# Shaping a minibinder for a DUF4158 domain

A tyrosine sits on a helix among several arginines, offering an aromatic ring in a largely charged neighbourhood. This site belongs to our target, a DUF4158 domain-containing protein from Actinomycetota, of which the sequence may cover just one domain.

Target: MIACWTLIEADWTLLGNKTGPRRLGFALSLKFFELEARFPRHAGEIPQAAVEYVASQVKADAGMLASYRFSGRTFEYHRAQIRRASGFRERPLCSTLAN

Starting 94-residue minibinder: SLSLKEKMDLVFKEFMEIDEAGEVSYESLEKLQKKYGFGKLFKKAGAKEDAEVAQGRNTMASVDDMFDDYDELVEANPENAAAIEAKIMKELAN

Every structure here is computed, and every gain or loss in binding is a model's estimate, not a measurement.

The binder faces the site with its first and third helices. Each mutant is made from the running best and compared with it.

## 1. p.Ala61Glu/p.Tyr70Asp

What happens when two acids enter helix 3? The pair is predicted to be severely damaging. Ala61 only grazes target Asn17 and Arg22, while Tyr70 lies against target Arg73 and hydrogen-bonds to it. The mutant has no reliable placement, and either crowding at 61 or the missing ring could be responsible.

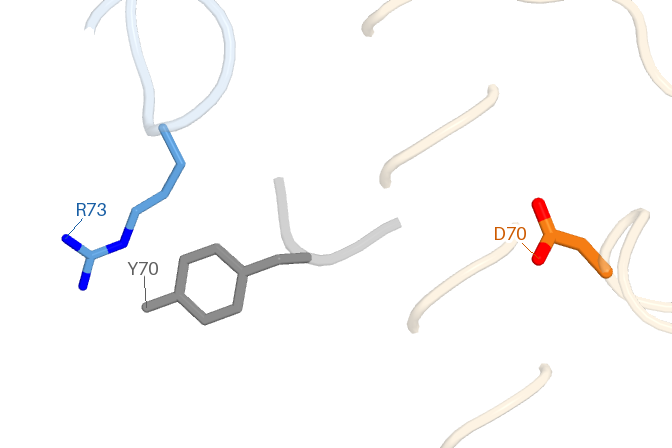
p.Tyr70Asp near target Arg73, overlaid on the earlier pose, with the old side chain gray, the new orange and target residues blue. These views use one predicted model apiece and draw its polar contacts as dashes; the text counts only contacts that most of the models share.

## 2. p.Asp9Arg/p.Asp65Gln

And if two acids leave? The prediction is heavy damage. Asp9 forms a salt bridge with target Arg73, and Asp65 with target Arg22. No dependable pose emerges, plausibly because both pairings vanish and Arg9 brings positive charge toward an arginine.

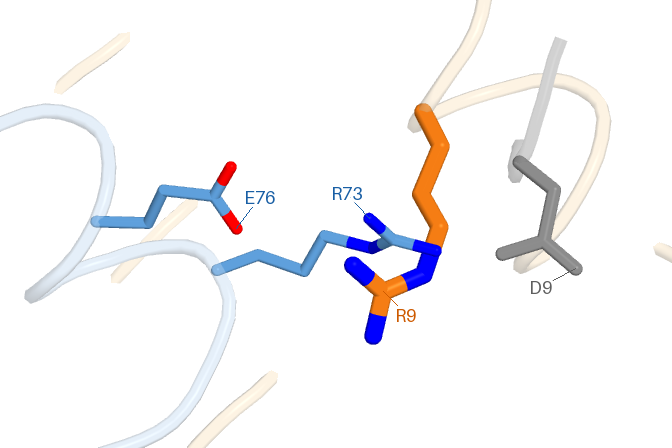
p.Asp9Arg overlaid on the earlier pose, with target Arg73 and Glu76.

## 3. p.Glu20Lys/p.Arg57Tyr

How does a charge reversal fare alongside a new ring? It is predicted to be tolerated, about level with the running best, which stays. Glu20 brushes target Arg84, whereas Lys20 finds no lasting partner. Arg57 touches and backbone-bonds to target Asn17; Tyr57 rests on target Thr13 and Gly16 instead, perhaps an even trade.

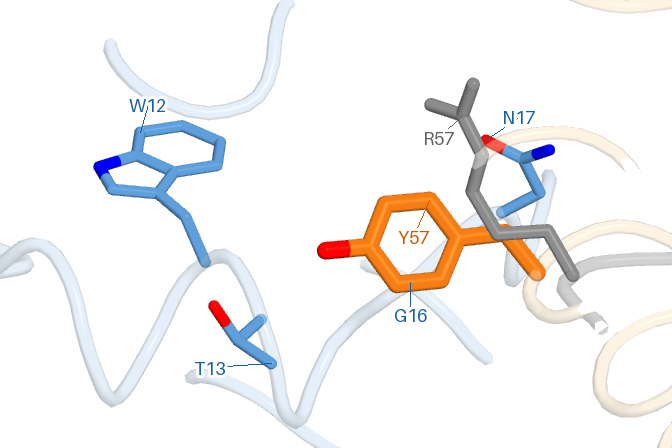
p.Arg57Tyr with target Trp12, Thr13, Gly16 and Asn17.

## 4. p.Asp19Asn/p.Glu20Val

What does neutralizing neighbouring acids do? This is predicted to be damaging, and leaves the pose uncertain. Asp19 makes a salt bridge with target Arg84, which asparagine cannot do despite its similar shape. Valine removes another nearby charge, so the blame may be shared.

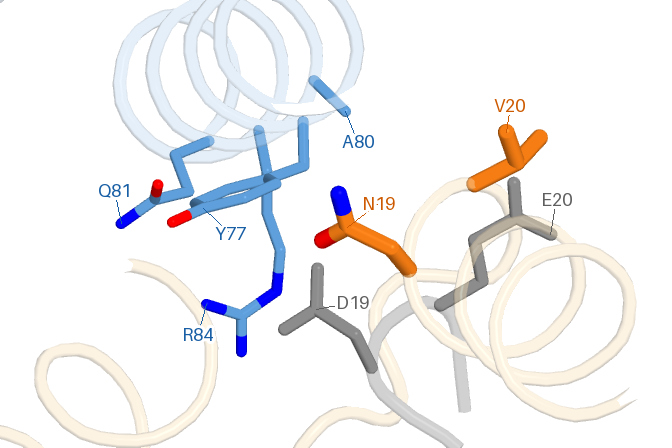
p.Asp19Asn/p.Glu20Val with target Tyr77, Ala80, Gln81 and Arg84.

## 5. p.Asp19Gln/p.Asn58Asp

Suppose 19 takes a longer amide and 58 an acid? Damage is the predicted result, without a trustworthy pose. Glutamine also gives up the charge pairing with target Arg84, a possible common cause, though Asn58, in faint contact with target Asn17, changes too.

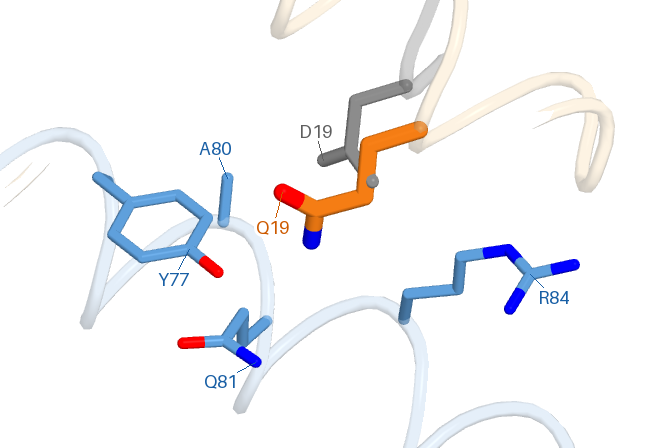
p.Asp19Gln with target Tyr77, Ala80, Gln81 and Arg84.

## 6. p.Met16Ile

Can one hydrophobic residue stand in for another? Here the swap is predicted to be damaging. Met16 lies against target Tyr77, and the mutant cannot be placed with confidence. Flexible methionine probably follows the ring better than isoleucine, which branches near the backbone.

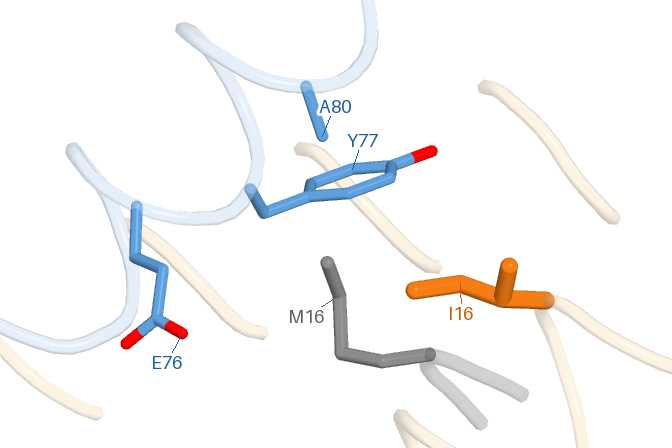
p.Met16Ile overlaid on the earlier pose, with target Glu76, Tyr77 and Ala80.

## 7. p.Phe15Trp/p.Arg57Gln

What about a larger ring at 15 and an amide at 57? Together they are predicted to be advantageous, and become the running best. Trp15 keeps phenylalanine's contact with target Tyr77 and adds a hydrogen bond. Gln57 leaves target Asn17 to bond with the backbone of target Thr13 and touch Gly16.

Elsewhere, binder Glu20 gains a backbone hydrogen bond with target Arg84 and binder Met60 reaches target Gln81, while binder Asp68 stops leaning on target Arg22. Neither change can claim the gain alone.

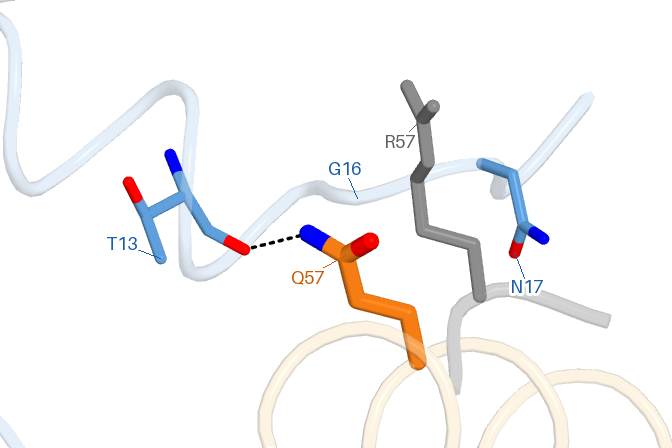
p.Arg57Gln with target Thr13, Gly16 and Asn17.

## 8. p.Trp15Leu/p.Gln57Thr

What if both those side chains shrink? The mutant is predicted to be strongly damaging, with no settled pose. Leucine offers target Tyr77 neither a ring nor a hydrogen bond, and threonine may fall short of target Thr13.

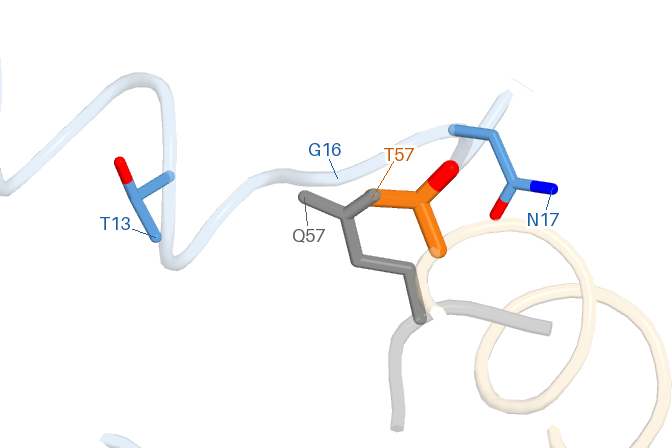
p.Gln57Thr with target Thr13, Gly16 and Asn17.

## 9. p.Phe12Met/p.Asp19Tyr

How does removing a ring at 12 and adding one at 19 play out? It is predicted to be damaging. Phe12 spans target Arg73 and Glu76, but Met12 touches only Arg73. Asp19, by now touching target Tyr77 and backbone-bonded to Arg84, gives way to a tyrosine spread over target Tyr77, Ala80, Gln81 and Arg84.

That broader contact apparently cannot offset the losses, which include binder Asp64's hydrogen bond to target His78.

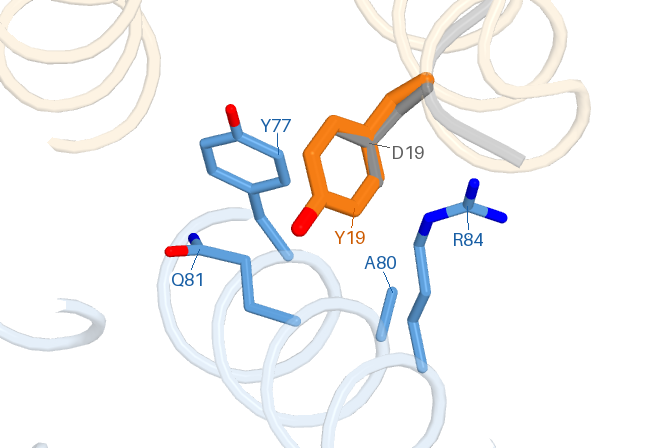
p.Asp19Tyr with target Tyr77, Ala80, Gln81 and Arg84.

## 10. p.Phe12Asp

Would an acid suit position 12, so near target Arg73? The model predicts that it is highly damaging and finds no convincing pose. Aspartate likely loses the ring's broad contact with target Arg73 and Glu76, and may repel the latter.

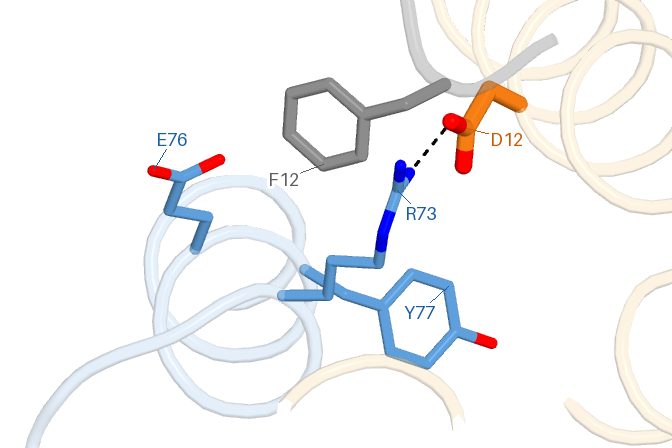
p.Phe12Asp with target Arg73, Glu76 and Tyr77.

## 11. p.Gln57Tyr/p.Ala61Gln

What follows from more bulk at 57 and 61? Severe damage is predicted, and the pose is unresolved. Gln57's bond to target Thr13 goes, and a long side chain replaces Ala61 near target Asn17 and Arg22. Since Tyr57 was tolerated in an earlier background, suspicion leans toward 61.

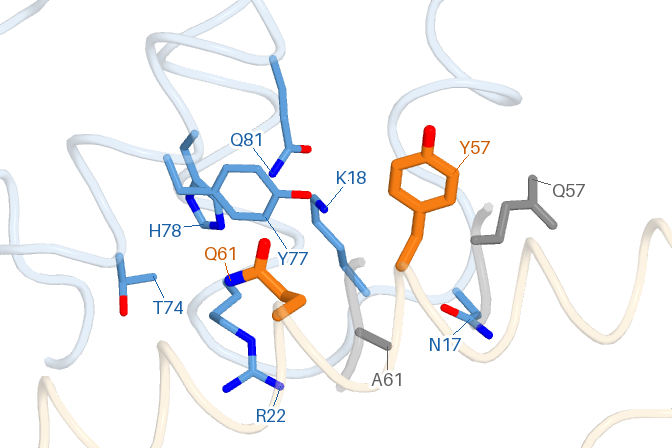
p.Gln57Tyr/p.Ala61Gln overlaid on the earlier pose, with target Asn17, Lys18, Arg22, Thr74, Tyr77, His78 and Gln81.

## 12. p.Asp19Ser/p.Phe67Ile

How do serine at 19 and isoleucine at 67 compare? They are predicted to be very damaging, yielding no credible placement. Phe67 covers target Arg73, Thr74 and Tyr77, a stretch isoleucine may not span. Serine also removes the acid near target Arg84, so the cause is unclear.

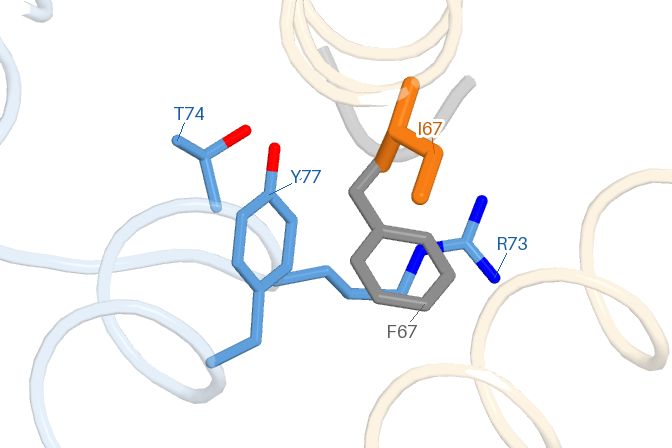
p.Phe67Ile with target Arg73, Thr74 and Tyr77.

## 13. p.Asp64Leu

What happens when a charged contact turns hydrophobic? This single change is predicted to be strongly advantageous and becomes the running best. Asp64 pairs with target Lys18, touches Arg22 and hydrogen-bonds to His78. In the mutant the binder shifts, and Leu64 nestles against target Arg73, Thr74 and Tyr77.

Binder Ala61 and Ser62 now engage target Arg22, while binder Lys5 comes near the like-charged target Arg73. Hydrogen bonds from binder Trp15 to target Tyr77, and from binder Asp19 and Glu20 to target Arg84, disappear. Burying leucine against the tyrosine ring and neighbouring carbon atoms seems to outweigh these costs.

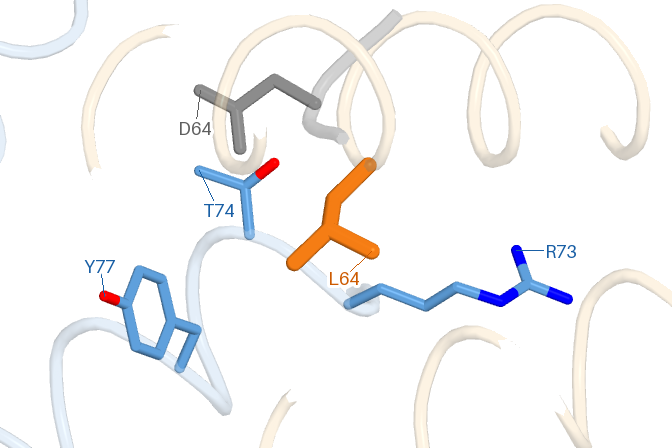
p.Asp64Leu with target Arg73, Thr74 and Tyr77, the old binder overlaid on the new pose.

## 14. p.Ala61Met

In this pose, what does methionine do at 61? It is predicted to be sharply damaging. Ala61 touches target Arg22 and backbone-bonds to Thr74. Met61 touches target Arg22 and Tyr77, but binder Leu64 loses target Thr74 and Tyr77. The larger residue appears to dislodge the leucine, and bulk could also explain the glutamate and glutamine results here.

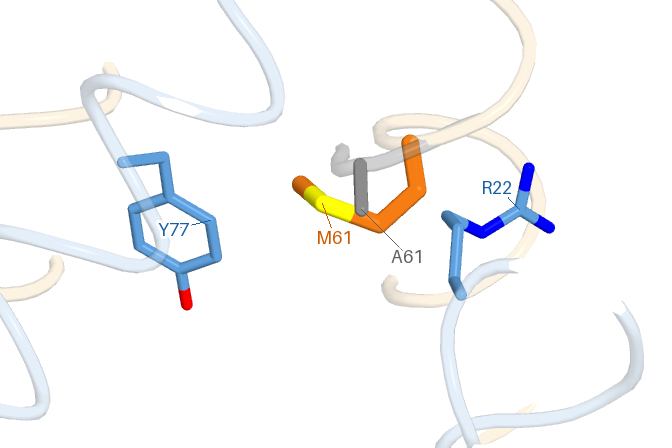
p.Ala61Met with target Arg22 and Tyr77.

## 15. p.Ala54Ile/p.Asp69Glu

What about enlarging an alanine and lengthening an acid? The predicted effect is badly damaging. Position 54 merely skims target Asn17 either way. Asp69 has a salt bridge to target Arg69, whereas Glu69 holds no stable contact. Binder Ser62's bond to target Arg22 and binder Asp65's packing against target Thr74 also go. Side-chain length may matter as well as charge, though isoleucine could contribute.

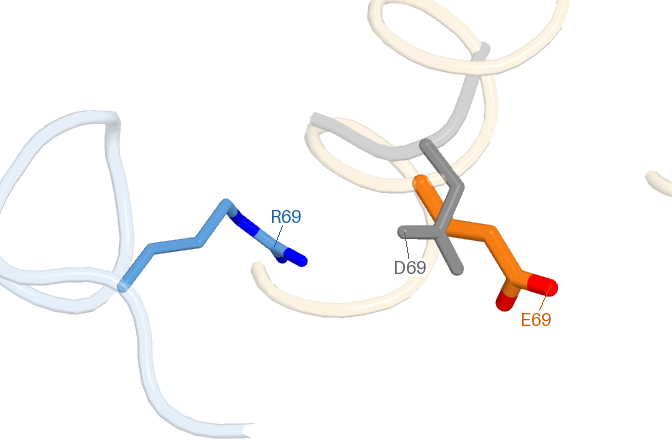
p.Asp69Glu with target Arg69.

## 16. p.Trp15Phe/p.Asp71Glu

What comes of restoring phenylalanine at 15 and lengthening the acid at 71? The combination is predicted to be advantageous and takes over as the running best. Both rings lie against target Tyr77, and both acids pair with target Arg73. Binder Ser62 and Glu72 lose their links to target Arg22 and Arg69, respectively. These contacts do not explain the gain.

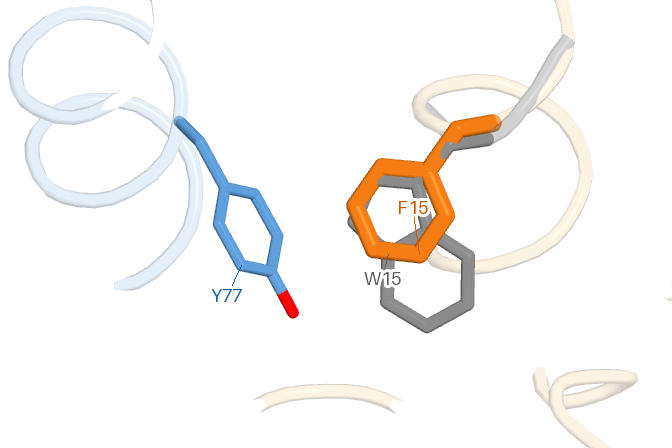
p.Trp15Phe with target Tyr77.

## 17. p.Glu71Pro

How does proline fare at 71? It is predicted to be deeply damaging. Glu71's salt bridge to target Arg73 disappears, proline finds no regular partner, and binder Asp19 loses its hydrogen bond to target Tyr77. Both the missing charge and proline's tendency to disrupt helices may contribute.

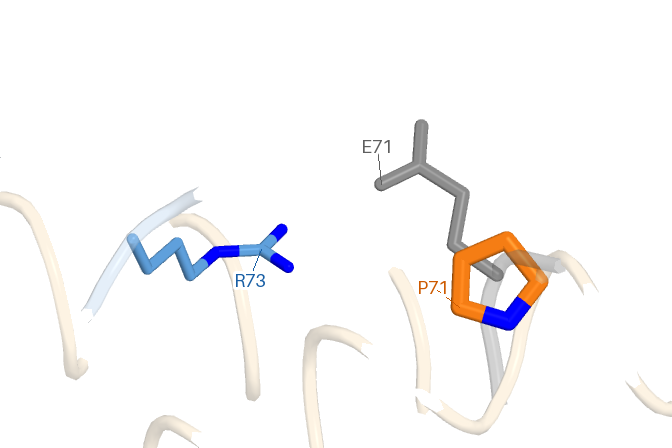
p.Glu71Pro with target Arg73.

## What this target wants

The best design is mutant 16, which differs from the start by p.Arg57Gln/p.Asp64Leu/p.Asp71Glu. Its modelled interface is confident, and its predicted binding is far better than the starting design's.

Final design: SLSLKEKMDLVFKEFMEIDEAGEVSYESLEKLQKKYGFGKLFKKAGAKEDAEVAQGQNTMASVLDMFDDYEELVEANPENAAAIEAKIMKELAN

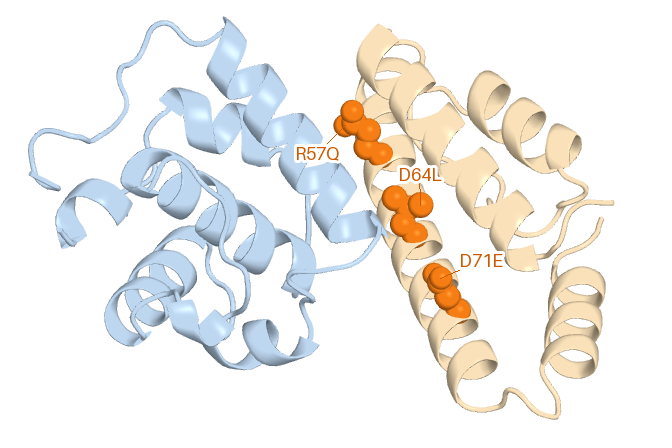
The final complex, with the target pale blue, the binder pale orange and side chains that differ from the start as orange spheres.

The predictions favor a hydrophobic patch against target Tyr77 and Arg73: aromatic rings at binder positions 12, 15 and 67, flexible methionine at 16, and leucine at 64. The evidence for 15 and 67 comes only from paired changes.

Around that patch they favor acids facing the target's arginines. Binder Asp9, Asp68 and Glu71 meet target Arg73, binder Asp19 meets target Arg84, binder Asp65 meets target Arg22, and binder Asp69 meets target Arg69. Several of these preferences also rest on paired changes or modelled contacts alone. Binder Asn58 hydrogen-bonds to target Asn17, while the retained Gln57 has no clear role in the final interface.

The predictions argue for keeping binder position 61 small, and against aspartate at 12, isoleucine at 16 and proline at 71. Yet they do not favor every salt bridge: at 64, hydrophobic packing is predicted to serve far better.